Minibinder design against a valyl-tRNA synthetase arm domain protein

The target was a valyl-tRNA synthetase tRNA-binding arm domain-containing protein from Acidobacteriota, possibly just one domain of it.

Target sequence: MSHTIHEQRGRLEGRLREVEEKFERQLRERGFEPAQAELTALPGPLAKLYAEREELRADLEKLKAHP

Starting binder sequence: SSMSEEEIKAKFDELLAKIQAKVAELEAKKEAGASQEELEAIVEELEDLFDEAWETQLHHPPSKAALRILGPSAIIAYRVLQ

Predicted starting complex, target first:
């Protein structure tokens, strides 16, 4: 039980890192810094990465609250 | 530029209304049991609207109120596809 939750947390953290790196790279390619992500409209591909990032962040918060 | 601040704001208001309507359509279709292919087509339309919002902001940044709609709309759209 605890090993399964630890493994799930690790997978989500790895996926979050990958999504964050892609999002930040693509945002910078369009001339924006990561801190500006909440201050601008996002084209479709970036909007998808933004949504994925937010869902992963929410999932990790749930795991931290219910270890 | 070819657009005034008021014209850009009106364009964003129009886009936001279209995005909100399309999100409502997406949610209703999901509840009605629409196929994954139909849901993906609606999300593609949303992606076109997101692109249009992006292109509009290149001339003038969106308001905070607009940003509060755009982000959650993206989250809902891709959540429905899962």
């Amino acid at each position: 039980m605890s090993h399964t939750i630890h493994e799930q947390r690790g997978r989500l953290e790895g996926r979050l890192r990958e999504v964050e790196e892609k999002f930040e790279r693509q945002l910078r390619e369009r001339g924006f810094e990561p801190a500006q992500a909440e201050l601008t409209a996002l084209p479709g591909p970036l909007a998808k990465l933004y949504a994925e990032r937010e869902e992963l962040r929410a999932d990790l918060e749930k795991l931290k609250a219910h270890p | 530029s070819s657009m005034s601040e008021e014209e850009i704001k009106a364009k964003f208001d129009e886009l936001l209304a279209k995005i909100q309507a399309k999100v409502a359509e997406l949610e209703a279709k999901k509840e009605a049991g629409a196929s994954q292919e139909e849901l993906e087509a609606i999300v593609e339309e949303l992606e076109d609207l997101f692109d249009e919002a992006w292109e509009t902001q290149l001339h003038h940044p969106p308001s905070k109120a607009a940003l509060r709609i755009l982000g959650p709309s993206a989250i809902i759209a891709y959540r429905v596809l899962q």

Every structure and outcome here reflects a computational prediction of the interface, not an experiment.

Round 1 made the replacement W54→E in the binder's second helix, and the computed effect on binding was strongly negative relative to the starting design. W54 had rested against target R30, F32, L42 and P43, whereas the variant could not be placed reliably on the target. A small, charged glutamate probably could not cover this largely nonpolar patch as the indole ring had.

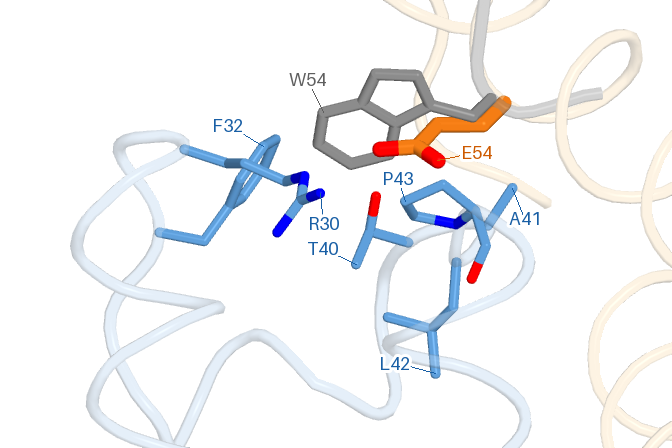
W54→E, with the variant laid onto the earlier design's pose, near target R30, F32, L42 and P43 (old side chain gray, new one orange, target residues blue). Throughout, dashed lines are the polar contacts of just the one model drawn; a bond that most other predictions lack is treated as absent in the text.

Round 2 tried A74→W in the third helix, giving a variant predicted to associate far less readily than the running best. The alanine had touched target A47, and with tryptophan no dependable binding mode emerged. Where two alanines meet, there may be little room for a large ring.

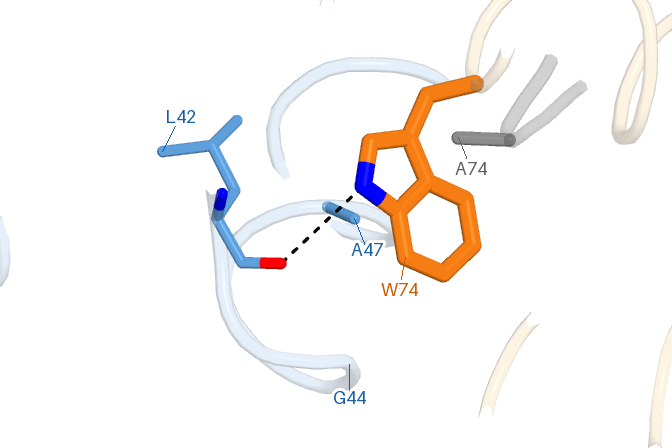
A74→W beside target L42, G44 and A47.

With W54→V in round 3, the binder was expected to bind much less tightly. The modelled pose was again uncertain. Valine is nonpolar but short, which suggested that spanning target R30, F32, L42 and P43 took size as well as hydrophobicity.

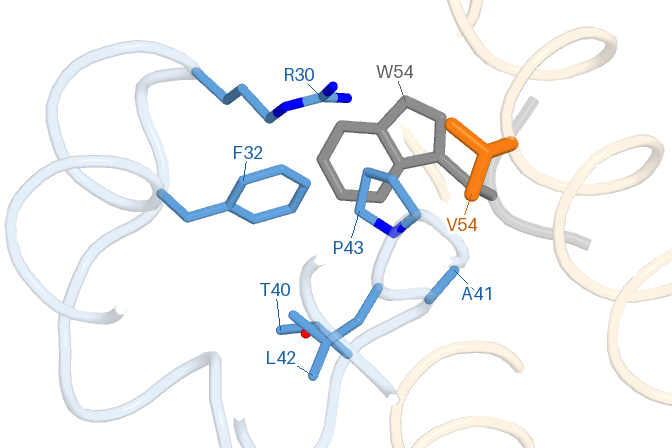
W54→V near target R30, F32, L42 and P43.

In round 4, A74→K likely ranked below the running best as a binder. No trustworthy pose was found. Lysine brought length and charge to the close fit against target A47, and either could have interfered.

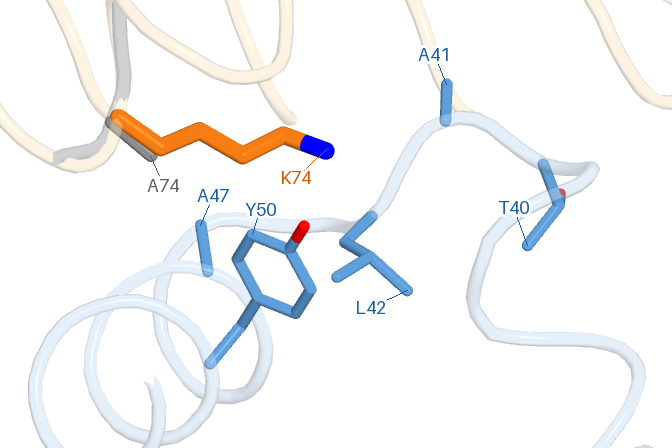
A74→K near target L42, A47 and Y50.

Round 5 tested G71→K in the third helix, and the computed outcome was strongly positive for binding. Glycine had only grazed target Y50. The lysine lay against target L42 and Y50, hydrogen-bonded to the backbone of target A37 and T40, and formed a salt bridge with target E38. Binder W54 also gained contact with target A41. Lysine seemed to suit the site twice over, its hydrocarbon stem filling empty space and its amine reaching polar partners beyond. The replacement was carried forward.

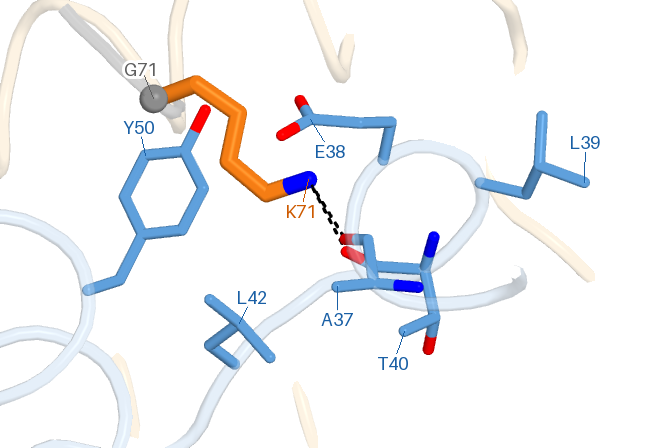
G71→K among target A37, E38, T40, L42 and Y50.

Round 6 applied W54→E to the K71 design, and the variant was predicted to associate much less readily than the running best. This time it had a pose, in which glutamate touched target A41 and P43 but gave up R30, F32 and L42. The lysine at 71 apparently could not make up for the missing ring.

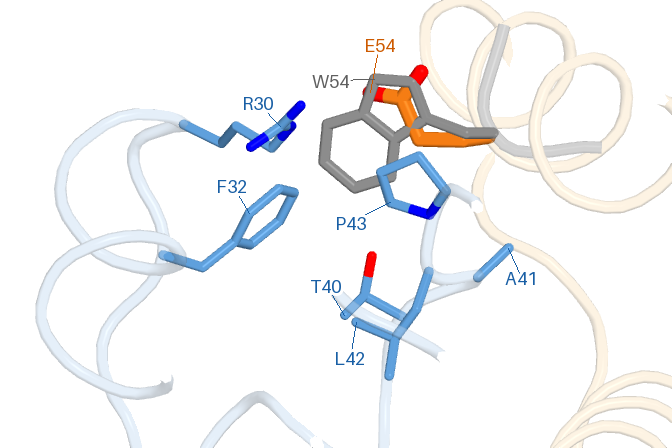
W54→E in the K71 design, with target R30, F32, A41, L42 and P43.

With W54→M in round 7, binding was expected to be far weaker. Methionine kept contact with target F32 and P43 and lost R30, A41 and L42. Even a long hydrophobic side chain seemed a poor substitute for a broad, flat one.

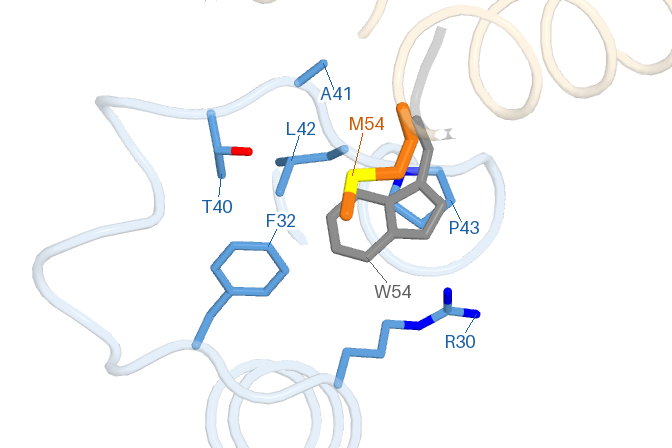
W54→M near target R30, F32, A41, L42 and P43.

Round 8 introduced E47→I in the second helix, which likely ranked well below the running best as a binder. Glutamate had lain against target G44, while isoleucine made no lasting contact. Binder F50 also came away from target A47, although binder Y78 gained a hydrogen bond to the backbone of target G44. Isoleucine branches close to the main chain and may have lacked the reach or flexibility needed here.

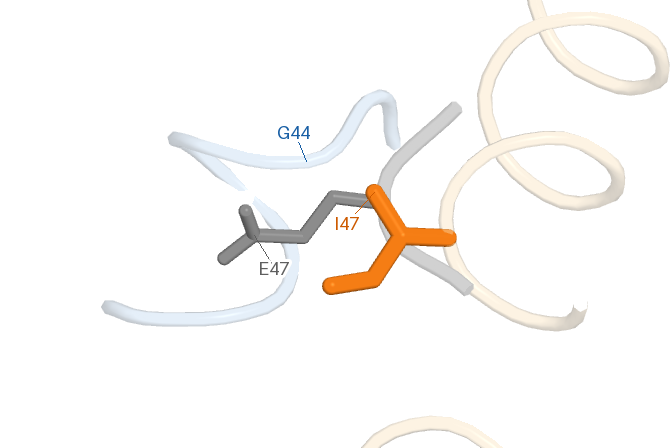
E47→I next to target G44.

In round 9, the computed effect of L67→E in the third helix was strongly negative for binding. Leucine had nestled against target L39 and T40, but glutamate held on to neither, and binder Q57 lost its hydrogen bond to target T40. A charge was probably unwelcome against L39, and the leucine may also have steadied the neighbouring polar contact.

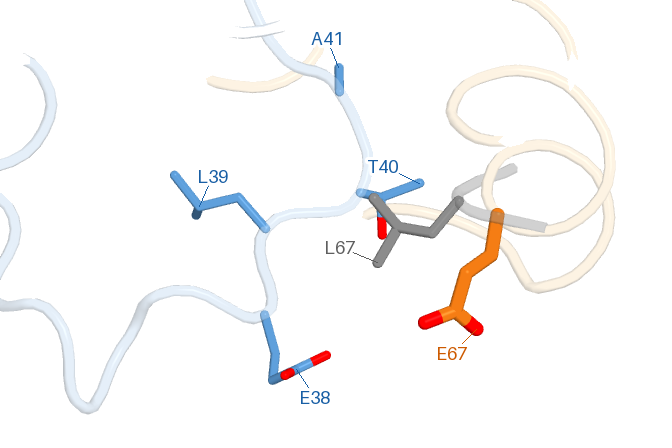
L67→E beside target E38, L39, T40 and A41.

Round 10 made D51→R in the second helix, giving a variant predicted to associate far less readily. Aspartate had hydrogen-bonded to the backbone of target G44. Arginine found no stable partner, and binder E47 lost touch with G44 too. That glycine lies at the start of a target helix, where exposed backbone NH groups generally suit a short acceptor such as aspartate better than a long, positive donor.

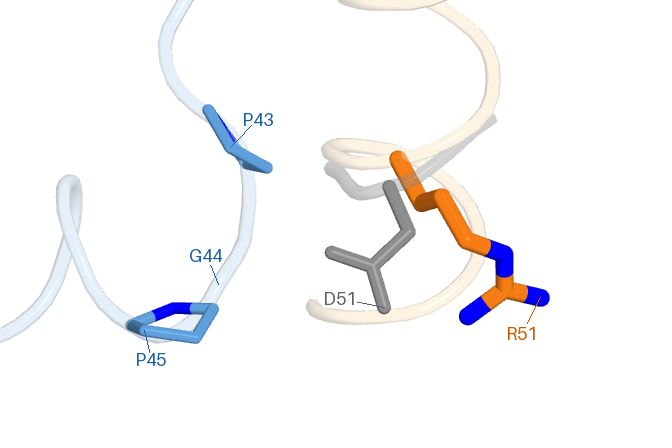
D51→R near target P43, G44 and P45.

With K71→M in round 11, the binder was expected to bind less tightly. Methionine preserved the packing against target L42 and Y50, but the hydrogen bonds to target A37 and T40 and the salt bridge to target E38 disappeared, as did the contact between binder W54 and target A41. This suggested that lysine's charged tip mattered in addition to its stem.

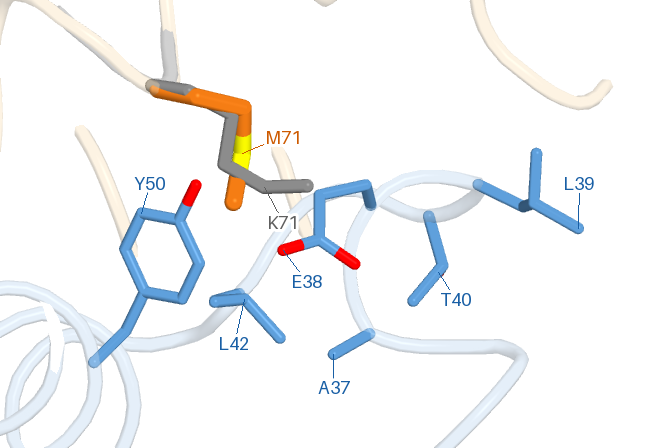
K71→M among target A37, E38, T40, L42 and Y50.

In round 12, P72→K likely ranked above the running best as a binder. Neither residue touched the target consistently, so the contacts did not explain the gain. Proline lacks a backbone NH and restricts local geometry, and removing it may have helped the third helix settle. The replacement was kept alongside K71.

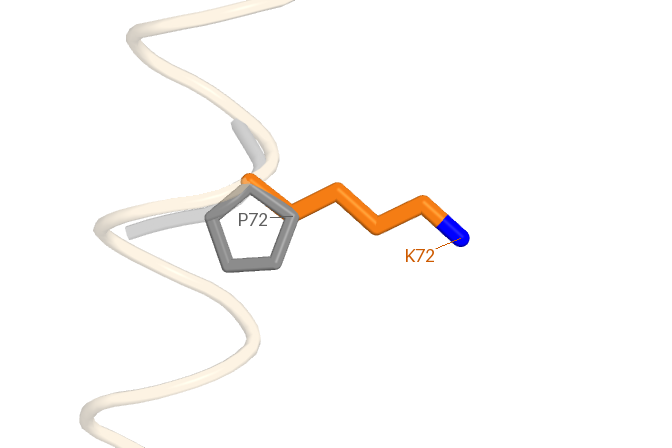
P72→K, with no target residue close enough to be drawn.

Round 13 tested A74→W on the design carrying K71 and K72, and the computed outcome was negative for binding. Tryptophan reached target A41, L42 and Y50 in addition to A47. However, binder F50 lost target A47, binder W54 lost target R30, and the backbone hydrogen bond from binder K71 to target A37 gave way to one with E38. Binder Y78 picked up target A47. The ring appeared to make its extra contacts by displacing its neighbours, consistent with a site suited to a small residue.

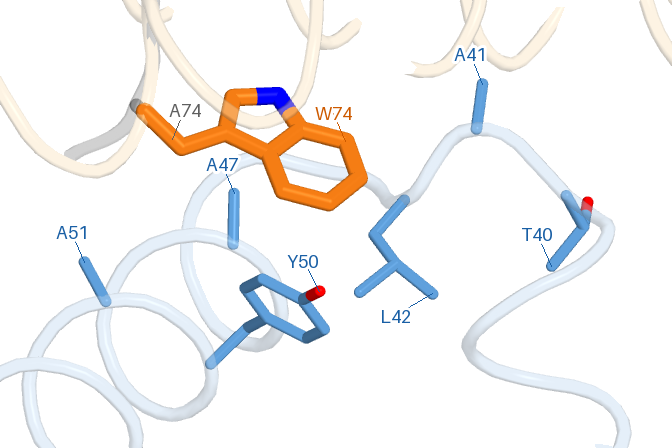
A74→W near target A41, L42, A47 and Y50.

Round 14 applied W54→E to the same running best, and the variant was predicted to associate less readily. Glutamate retained target A41, L42 and P43 but missed R30 and F32, while binder F50 gained contact with target G44 and binder Q57 with target T40. The penalty was milder than in rounds 1 and 6, perhaps because the surrounding interface now tolerated the change better.

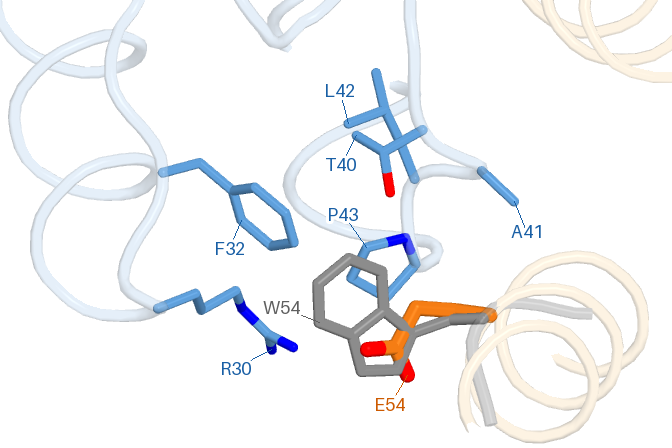
W54→E in the design carrying K71 and K72, with target R30, F32, A41, L42 and P43.

With A21→K in round 15, the binder was expected to bind about as tightly as before. Neither side chain at this first-helix position engaged the target, so the new charge presumably had little to act on. The running best was unchanged.

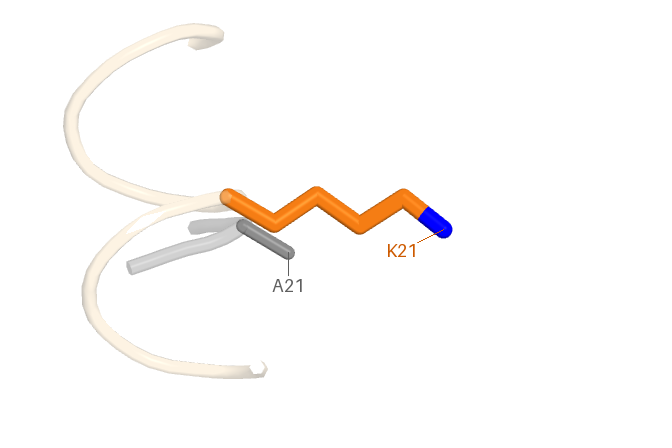
A21→K, with no target residue near enough to show.

In round 16, Q36→K likely ranked alongside the running best as a binder. Both glutamine and lysine stayed clear of the target at this second-helix position, which fitted the flat result. The replacement was not kept.

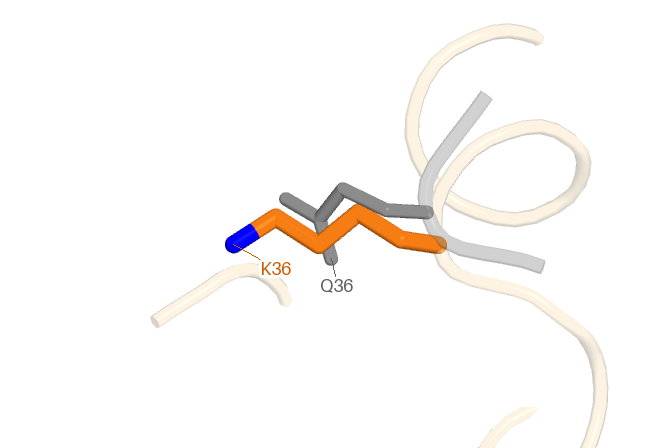
Q36→K, with no target residue within drawing range.

Round 17 made E47→M, and the computed outcome was positive for binding. Methionine kept the contact with target G44 and extended to target K48. Binder Y78 shifted from target K48 to E52 and E55, binder R79 added packing against target E55, and binder I75 lost target Y50. Like glutamate and unlike isoleucine, methionine is long and unbranched near the main chain. That shape probably let it reach G44, while its nonpolar end could lie along the stem of K48. The replacement was carried forward.

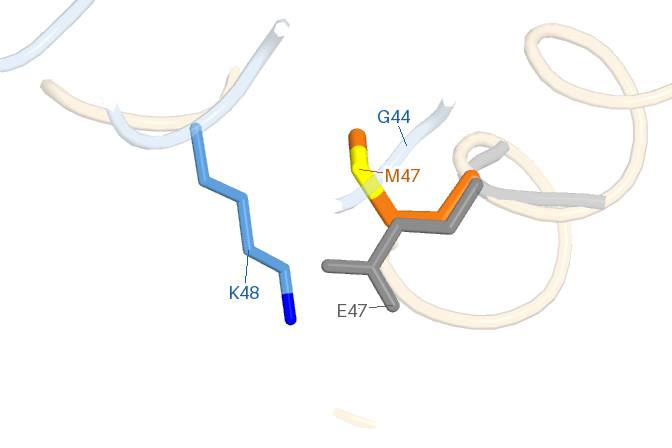
E47→M beside target G44 and K48.

The best design overall combined G71→K, P72→K and E47→M. It was predicted to bind far better than the starting design, with a confidently modelled interface. That model included a salt bridge from binder E44 to target K48, and K71 kept its backbone hydrogen bonds and packing, though its salt bridge to target E38 was no longer seen.

Final binder sequence: SSMSEEEIKAKFDELLAKIQAKVAELEAKKEAGASQEELEAIVEELMDLFDEAWETQLHHPPSKAALRILKKSAIIAYRVLQ

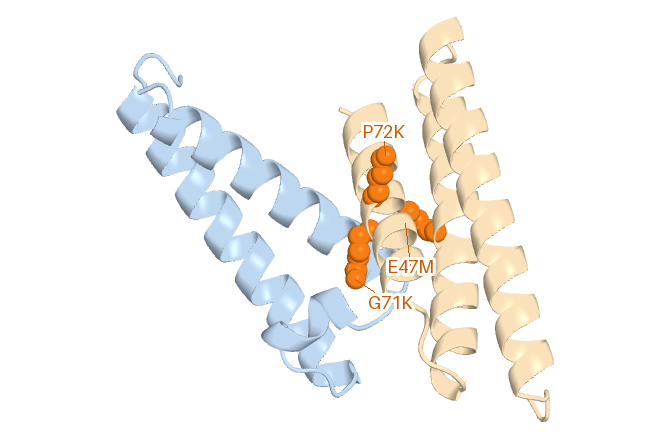
The whole final complex, with the target pale blue, the binder pale orange and the changed side chains M47, K71 and K72 as orange spheres.

The predictions favored a binder whose second and third helices covered the target's F32 and T40–P43 loop residues and the adjoining helices. They called for a broad aromatic ring at binder position 54 over target R30, F32 and A41–P43, and a lysine at 71 to pack against target L42 and Y50 while bonding to the backbone of A37 and T40. They also favored a hydrophobic leucine at 67 against target L39, a short acceptor at 51 for the backbone of target G44, a small residue at 74 opposite target A47, and a long, flexible, nonpolar side chain at 47. Lysine was preferred to proline at 72, despite making no steady contact. Binder F50, Q57, L70, I75, Y78 and R79 completed the interface but were never varied.

The changes to avoid, by these predictions, were smaller side chains at 54, bulk at 74, isoleucine at 47, an acid at 67, arginine at 51 and loss of the amine at 71. Adding lysine away from the interface, at 21 or 36, made no appreciable predicted difference.